# Substitutions in a nanobody against a DUF3870 domain-containing protein

Our target was a bacterial DUF3870 domain-containing protein.

Target sequence: MTKWRKVLNKQTIYITGEARTTIDNAITKMFGTFYIAFEIILSTDEIIDVDCNATLRLTRDFVNRLFLNHNIIKDEEMLKKEVTTRYFGSSSKAILTAYHDALQHYKKVKNDFKEKR

Starting nanobody, numbered sequentially along the chain: QVQLVESGGGLVQPGGSLRLSCAASGFSSSGFVVLAMGWFRQAPGQGLEAVAAISLFDSDTYYADSVKGRFTISRDNSKNTLYLQMNSLRAEDTAVYYCIADARDRRNGGRQDVYWGQGTLVTVSS

Modelled complex:
Amino acid sequence: MTKWRKVLNKQTIYITGEARTTIDNAITKMFGTFYIAFEIILSTDEIIDVDCNATLRLTRDFVNRLFLNHNIIKDEEMLKKEVTTRYFGSSSKAILTAYHDALQHYKKVKNDFKEKR
Amino acid sequence: QVQLVESGGGLVQPGGSLRLSCAASGFSSSGFVVLAMGWFRQAPGQGLEAVAAISLFDSDTYYADSVKGRFTISRDNSKNTLYLQMNSLRAEDTAVYYCIADARDRRNGGRQDVYWGQGTLVTVSS
């Protein structure tokens, strides 16, 4: 790792959120559970990667674009609006539920890191 | 399409000052996450040297020992323009200066790579 990257390197963490769905659709597998994974810079709450278990590549890529480069905490209301206004698939509620679940997990993990200092 | 465009290079006398600018565009709209931006330089017949870099998240900075106290990296509030204020310039600062962005690109398997501008020439001479 180069010297300048070593100085500027930021710790990231991996967080998931889930939603159970009652309908098989483009974003669920045979067991009806949808989840989103986020890679987040812990010091800034910035989302730097996103993936989900939707079956279509286009869906996974679109969900990535909806959340990428946003603050998982501060942008909560804007992110919810982006999902409801841009994703017109049957699983929009599952995306919102999984995002909320991930946000709660992240807040707990972030608090745990603060307490261990 | 991602783009980094440098400006502000030119001829200056030793002890003088220059301010380099770098306009960044297309990164966010193309799915990139820019983690840091900075300046590299290459003097004639020499390798690339990292000059200064700044985190886009918390404004932490890096400076090469050769420029500490003389150069200041900064960015504007919109985070789309990067600056390098170069003071007390010396002949050894003569180089092509490149703006760089350290970014994660989904098209490249999500890995972190450095993206380069075209460069701007700075000449420090009497």

The structures were computed rather than measured, so please take every effect on binding as a prediction.

## Step 1: p.Phe32Leu + p.Asp102Leu

We began with leucine replacing both the binder's Phe32 in CDR1 and its Asp102 in CDR3. Neither had assignable contacts, because the starting design could not be placed reliably on the target. The predicted grip loosened. The variant's position was uncertain too, so we could blame neither the lost ring nor the lost charge.

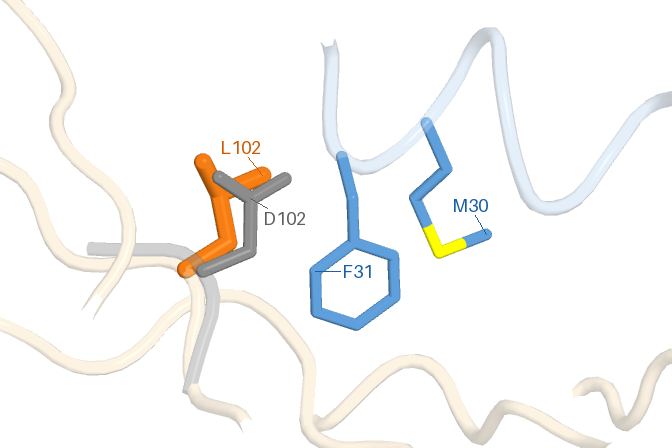
Here is p.Asp102Leu with the earlier binder laid onto the new pose, the old side chain in gray, the new in orange, and target Met30 and Phe31 in blue. Dashes in these pictures mark polar contacts in a single prediction; only those that persist from model to model count as bonds in the text.

## Step 2: p.Asp113Arg

Next, the binder's Asp113 in CDR3, with no known partner, became arginine. In this binder, the substitution reduced predicted binding. A short acid had given way to a long base, but no dependable pose emerged to tell us why that mattered.

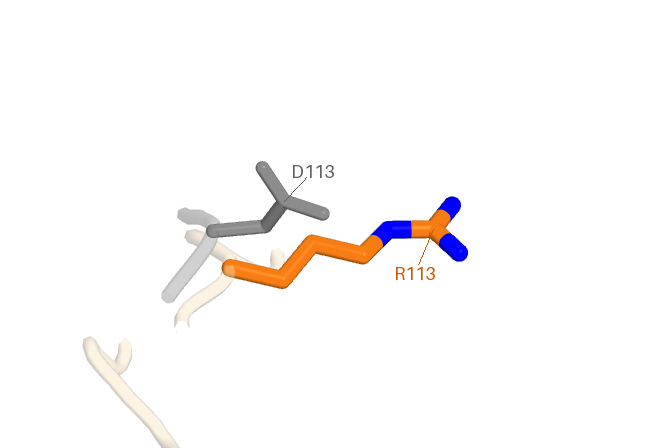
This view shows p.Asp113Arg, the earlier binder laid onto the new pose, with no target residue close enough to draw.

## Step 3: p.Ser55Asp + p.Tyr62Val

In the binder's CDR2, where contacts were equally unknown, Ser55 became aspartate and Tyr62 became valine. Once both were in the sequence, modelled affinity was lower. Adding a charge or removing a broad aromatic surface could have been costly, but the placement was too uncertain to say.

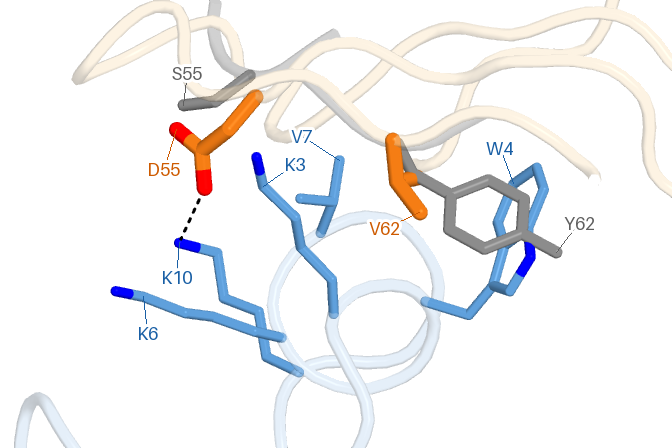
With the earlier binder laid onto the new pose, p.Ser55Asp + p.Tyr62Val appears beside target Lys3, Trp4, Lys6, Val7 and Lys10.

## Step 4: p.Arg104Leu

The binder was altered at Arg104 in CDR3, a charged residue with no established partner, which became hydrophobic leucine. Its computed hold on the target weakened. The charge may have been useful, although we had no trustworthy contacts to show it.

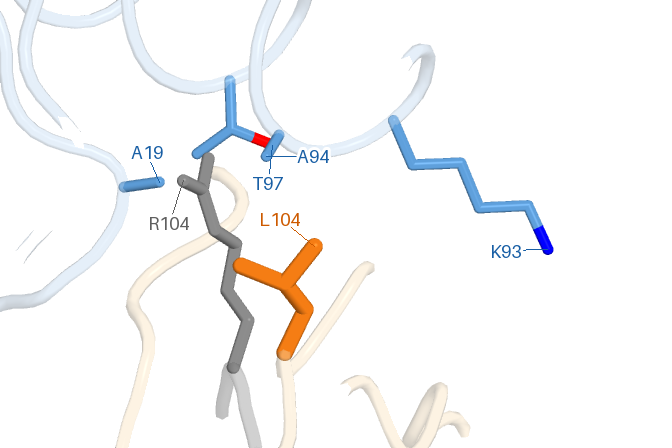
Target Ala19, Lys93, Ala94 and Thr97 accompany p.Arg104Leu, with the earlier binder superimposed on the new pose.

## Step 5: p.Ser28Gly + p.Asp60Pro

Here the binder's Ser28 in CDR1 became glycine and its Asp60 in CDR2 became proline; neither had defined contacts. The pair reduced predicted binding. Glycine frees a backbone and proline restricts it, so loop shape may have suffered, but the complex remained unresolved.

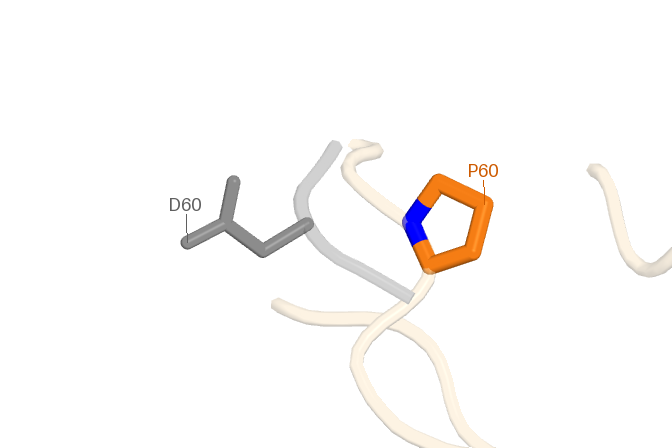
No target residue is near enough to draw around p.Asp60Pro, shown with the earlier binder laid onto the new pose.

## Step 6: p.Phe57Arg + p.Arg106Ala

This step put arginine in place of the binder's Phe57 in CDR2 and trimmed its Arg106 in CDR3 to alanine. Their original partners were unknown. With both substitutions present, expected affinity was lower. Lacking a credible pose, we could not tell whether the ring or the relocated charge mattered more.

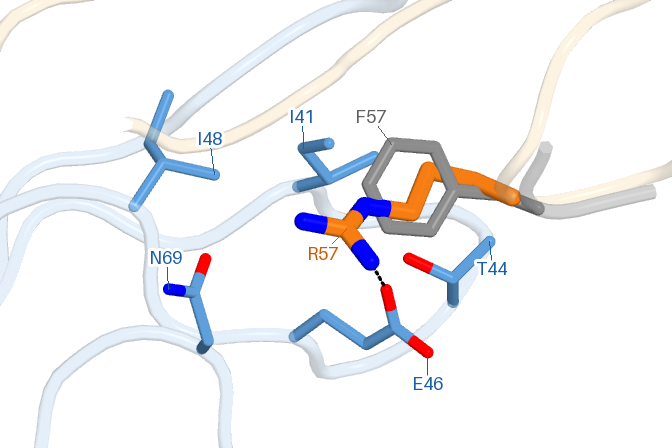
Here p.Phe57Arg is shown with target Ile41, Thr44, Glu46, Ile48 and Asn69.

## Step 7: p.Leu35Val

The binder's Leu35 in CDR1, also without assigned contacts, was shortened to valine. The modelled grip loosened. Valine has less reach and branches nearer the backbone, which might have disturbed packing, though no reliable contacts supported that guess.

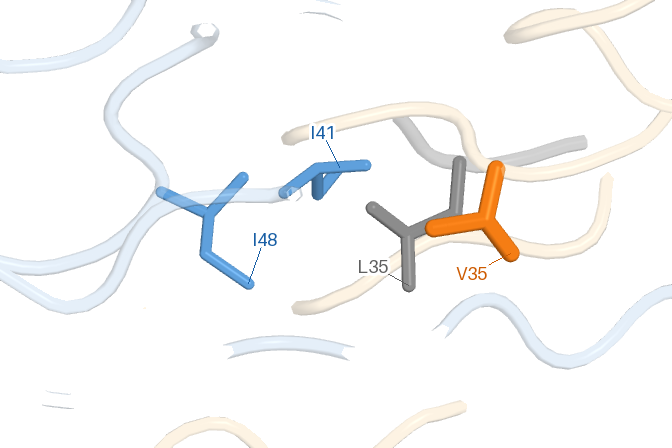
This close-up shows p.Leu35Val with target Ile41 and Ile48.

## Step 8: p.Arg104Leu + p.Gln112Phe

Leucine again replaced the binder's Arg104, now alongside phenylalanine for Gln112, both CDR3 positions with undetermined partners. In this binder, the combination reduced predicted binding, and the start remained the running best. The placement was still doubtful, but a more hydrophobic loop apparently did not make up for losing the arginine.

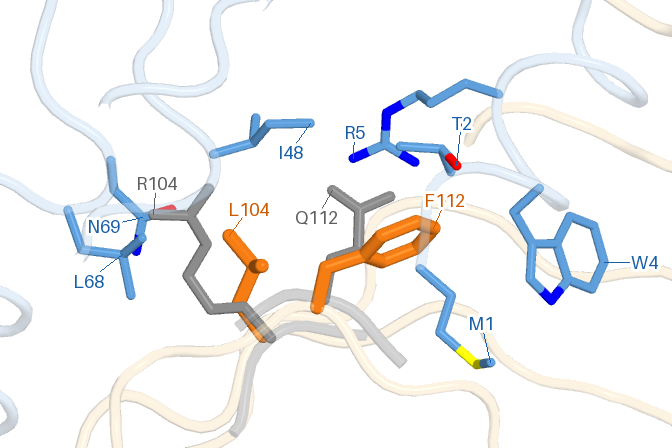
With the earlier binder laid onto the new pose, p.Arg104Leu + p.Gln112Phe appears with target residues including Trp4, Arg5, Ile48 and Leu68.

## Step 9: p.Phe32Ala

The binder's Phe32 in CDR1, whose contacts were undefined, was cut back to alanine. Once alanine was in the sequence, predicted affinity was higher, and this variant became the running best.

We now had a pose we could read, in which the backbone of binder Ala32 formed a hydrogen bond with target Asn69. That bond needs no particular side chain, so removing the bulky ring plausibly let the loop settle against the target. The leucine in step 1 may still have been too large, or its companion substitution may have hidden a benefit.

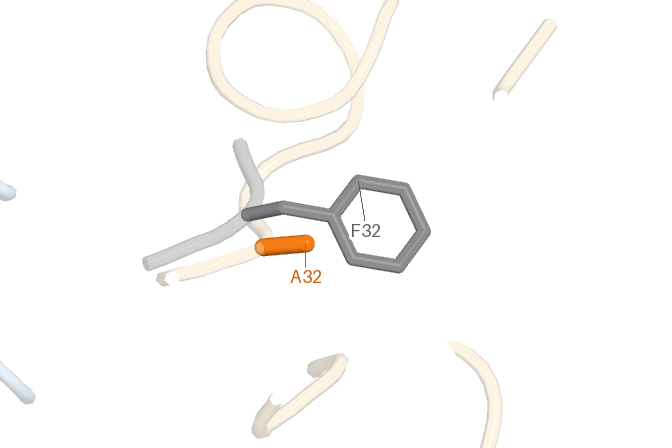
Here is p.Phe32Ala, with no target residue close enough to draw.

## Step 10: p.Gly31Val + p.Val114Ile

The binder was altered at Gly31 in CDR1, which had grazed target Asn64 and Leu68, and at Val114 in CDR3, which had rested against target Trp4. They became valine and isoleucine, respectively. The predicted grip tightened, and both joined Ala32 in the running best.

Binder Val31 packed against target Arg65, while binder Ile114 reached target Trp4 and Arg5. Nearby, binder Ser29 gained a backbone hydrogen bond to target Asn69, and binder Ser30 also leaned on target Arg65. In exchange, binder Leu35 left target Ile48, and binder Arg104 lost a salt bridge to target Asp49. An arginine's hydrocarbon stem can suit an aliphatic neighbour, so added packing probably outweighed those losses, though neither substitution could be credited alone.

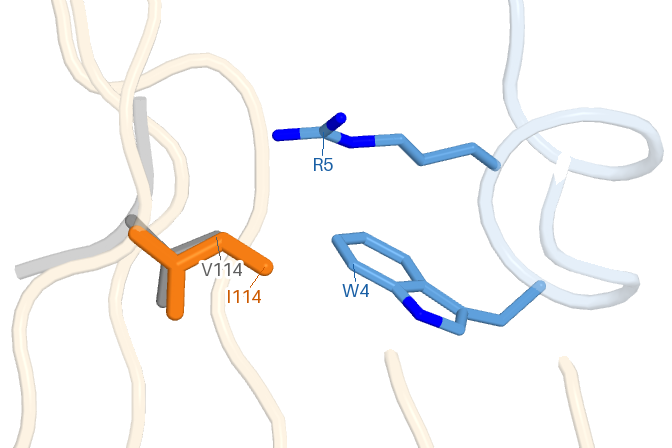
This view shows p.Val114Ile with target Trp4 and Arg5.

## Step 11: p.Ala36Arg

Arginine then replaced the binder's Ala36 in CDR1, which had lightly touched target Trp4 and Leu8. In this binder, the substitution sharply reduced predicted binding. The pose became unreliable, perhaps because a long, charged side chain could not fit beside those hydrophobic residues.

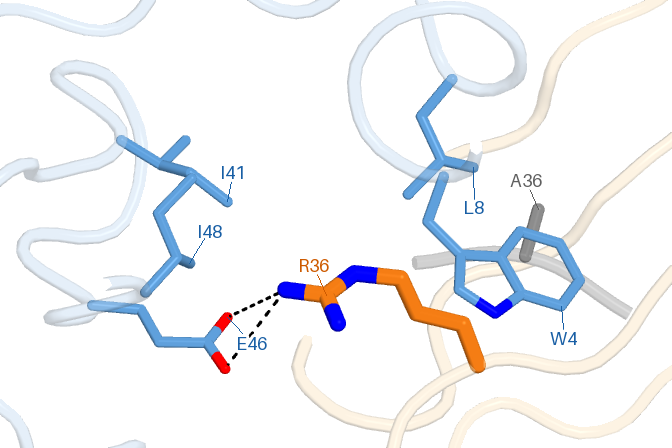
Around p.Ala36Arg are target Trp4, Leu8, Ile41, Glu46 and Ile48.

## Step 12: p.Asp60Arg + p.Asp113Arg

Two binder aspartates became arginines: Asp60 in CDR2, which had formed a salt bridge with target Lys10, and Asp113 in CDR3, which had brushed target Arg5. Once both were replaced, computed affinity was far lower, and no convincing pose remained.

Each reversal put a positive charge near a positive target residue, making repulsion a likely cause. Steps 2 and 5 had also fared worse without one of these acids, but we could not apportion the loss here.

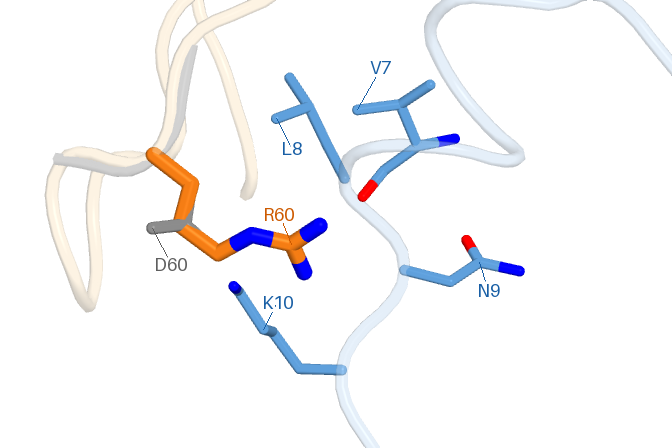
With the variant laid onto the earlier pose, p.Asp60Arg appears beside target Val7, Leu8, Asn9 and Lys10.

## Step 13: p.Val33Met

The binder was altered by methionine in place of Val33, a CDR1 residue that had nestled against target Ile48 and Leu68. Its predicted grip loosened greatly, and its placement became uncertain. Both side chains are hydrophobic, so shape seemed the likelier problem: the longer methionine may have overfilled a space suited to compact valine.

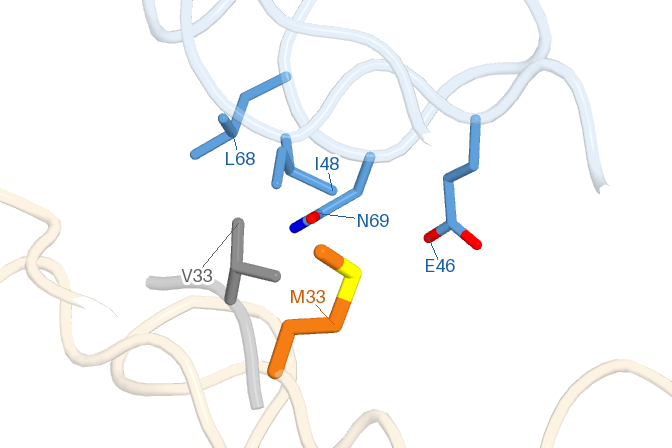
Here p.Val33Met is drawn with target Glu46, Ile48, Leu68 and Asn69.

## Step 14: p.Asp58Gly + p.Arg104Glu

Binder Asp58 in CDR2, salt-bridged to target Lys10, became glycine, and binder Arg104 in CDR3, salt-bridged to target Glu39, became glutamate. Together they greatly reduced modelled binding. No new contacts could be trusted. One substitution deleted a charge partner and the other set acid against acid, so either or both could have caused the drop.

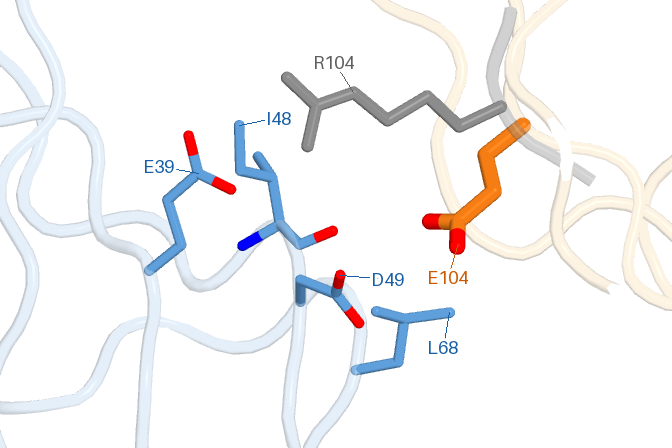
Target Glu39, Ile48, Asp49 and Leu68 accompany p.Arg104Glu, with the variant laid onto the earlier pose.

## Step 15: p.Ile54Leu + p.Leu56Ser

In the binder's CDR2, Ile54 had only skimmed target Leu8, and Leu56 had made no lasting target contact. Once they became leucine and serine, respectively, predicted affinity was higher, and the running best took on both.

Binder Leu54 still only skimmed target Leu8, and binder Ser56 found no steady partner, so the contacts did not explain the gain. A better loop conformation was one possibility.

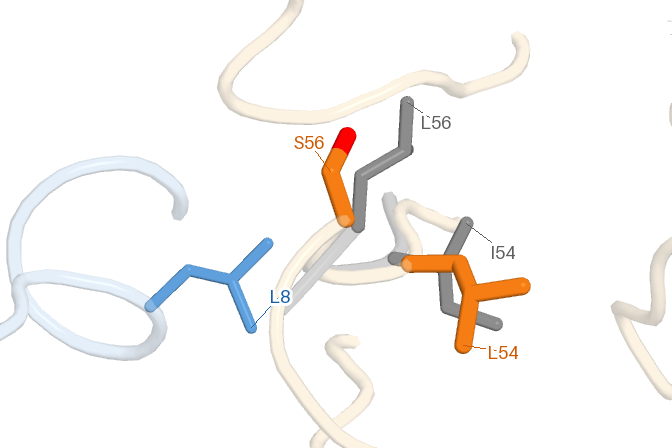
This close-up shows p.Ile54Leu + p.Leu56Ser with target Leu8.

## Step 16: p.Thr61Asp

The binder's Thr61 in CDR2, in glancing contact with target Val7 and Leu8, became aspartate. The expected grip was much looser, and the variant could no longer be placed with confidence. A carboxylate is costly to strip of water, which may have made it a poor neighbour for those nonpolar side chains.

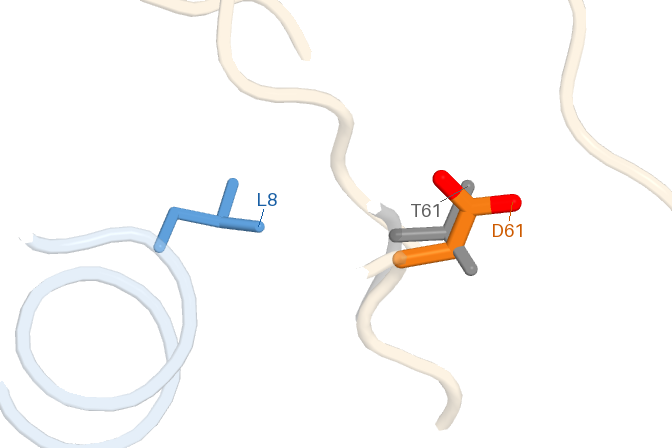
Here p.Thr61Asp appears beside target Leu8, with the variant laid onto the earlier pose.

## The combined design: p.Gly31Val + p.Phe32Ala + p.Ile54Leu + p.Leu56Ser + p.Val114Ile

The best design overall came from step 15 and carried forward the substitutions of steps 9 and 10. Its predicted binding was far better than the start's, with moderate confidence in the interface.

Final sequence: QVQLVESGGGLVQPGGSLRLSCAASGFSSSVAVVLAMGWFRQAPGQGLEAVAALSSFDSDTYYADSVKGRFTISRDNSKNTLYLQMNSLRAEDTAVYYCIADARDRRNGGRQDIYWGQGTLVTVSS

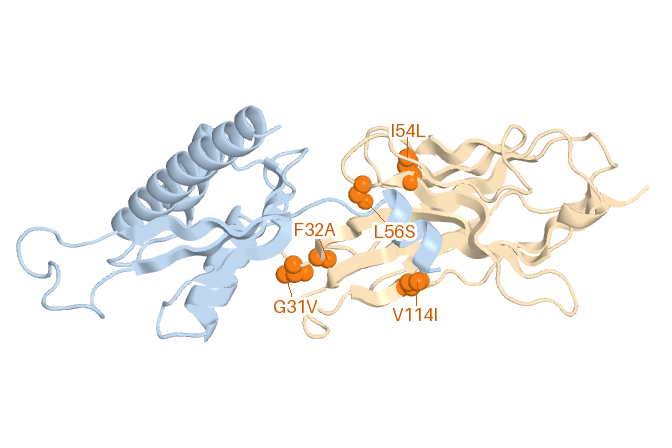
The whole final complex shows the target in pale blue, the binder in pale orange, and side chains that differ from the start as orange spheres.

So what did this target want? The predictions favored a design that surrounded target Trp4, using the binder's framework Phe40 and Ala50 together with its loop residues Ala53, Tyr62, Ile100, Asp102 and Ile114. A second hydrophobic patch, around target Ile48, took the binder's compact Val33 and aromatic Phe57. In CDR1, the favored arrangement had small Ala32, backbone hydrogen bonds from binder positions 29 and 32 to target Asn69, and binder Ser30 and Val31 against target Arg65.

The modelled charges were complementary: binder Asp58 and Asp60 met target Lys10, binder Asp102 met target Arg5, and binder Arg104 and Arg106 met target Glu39 and Asp61, respectively. Many of these positions were never varied alone, so their individual weight remained an inference.

As for what to avoid, the predictions went against removing or reversing those paired charges, and against methionine at binder position 33, arginine at 36 and aspartate at 61. They favored compact, uncharged side chains at those three sites, with the salt bridges left intact.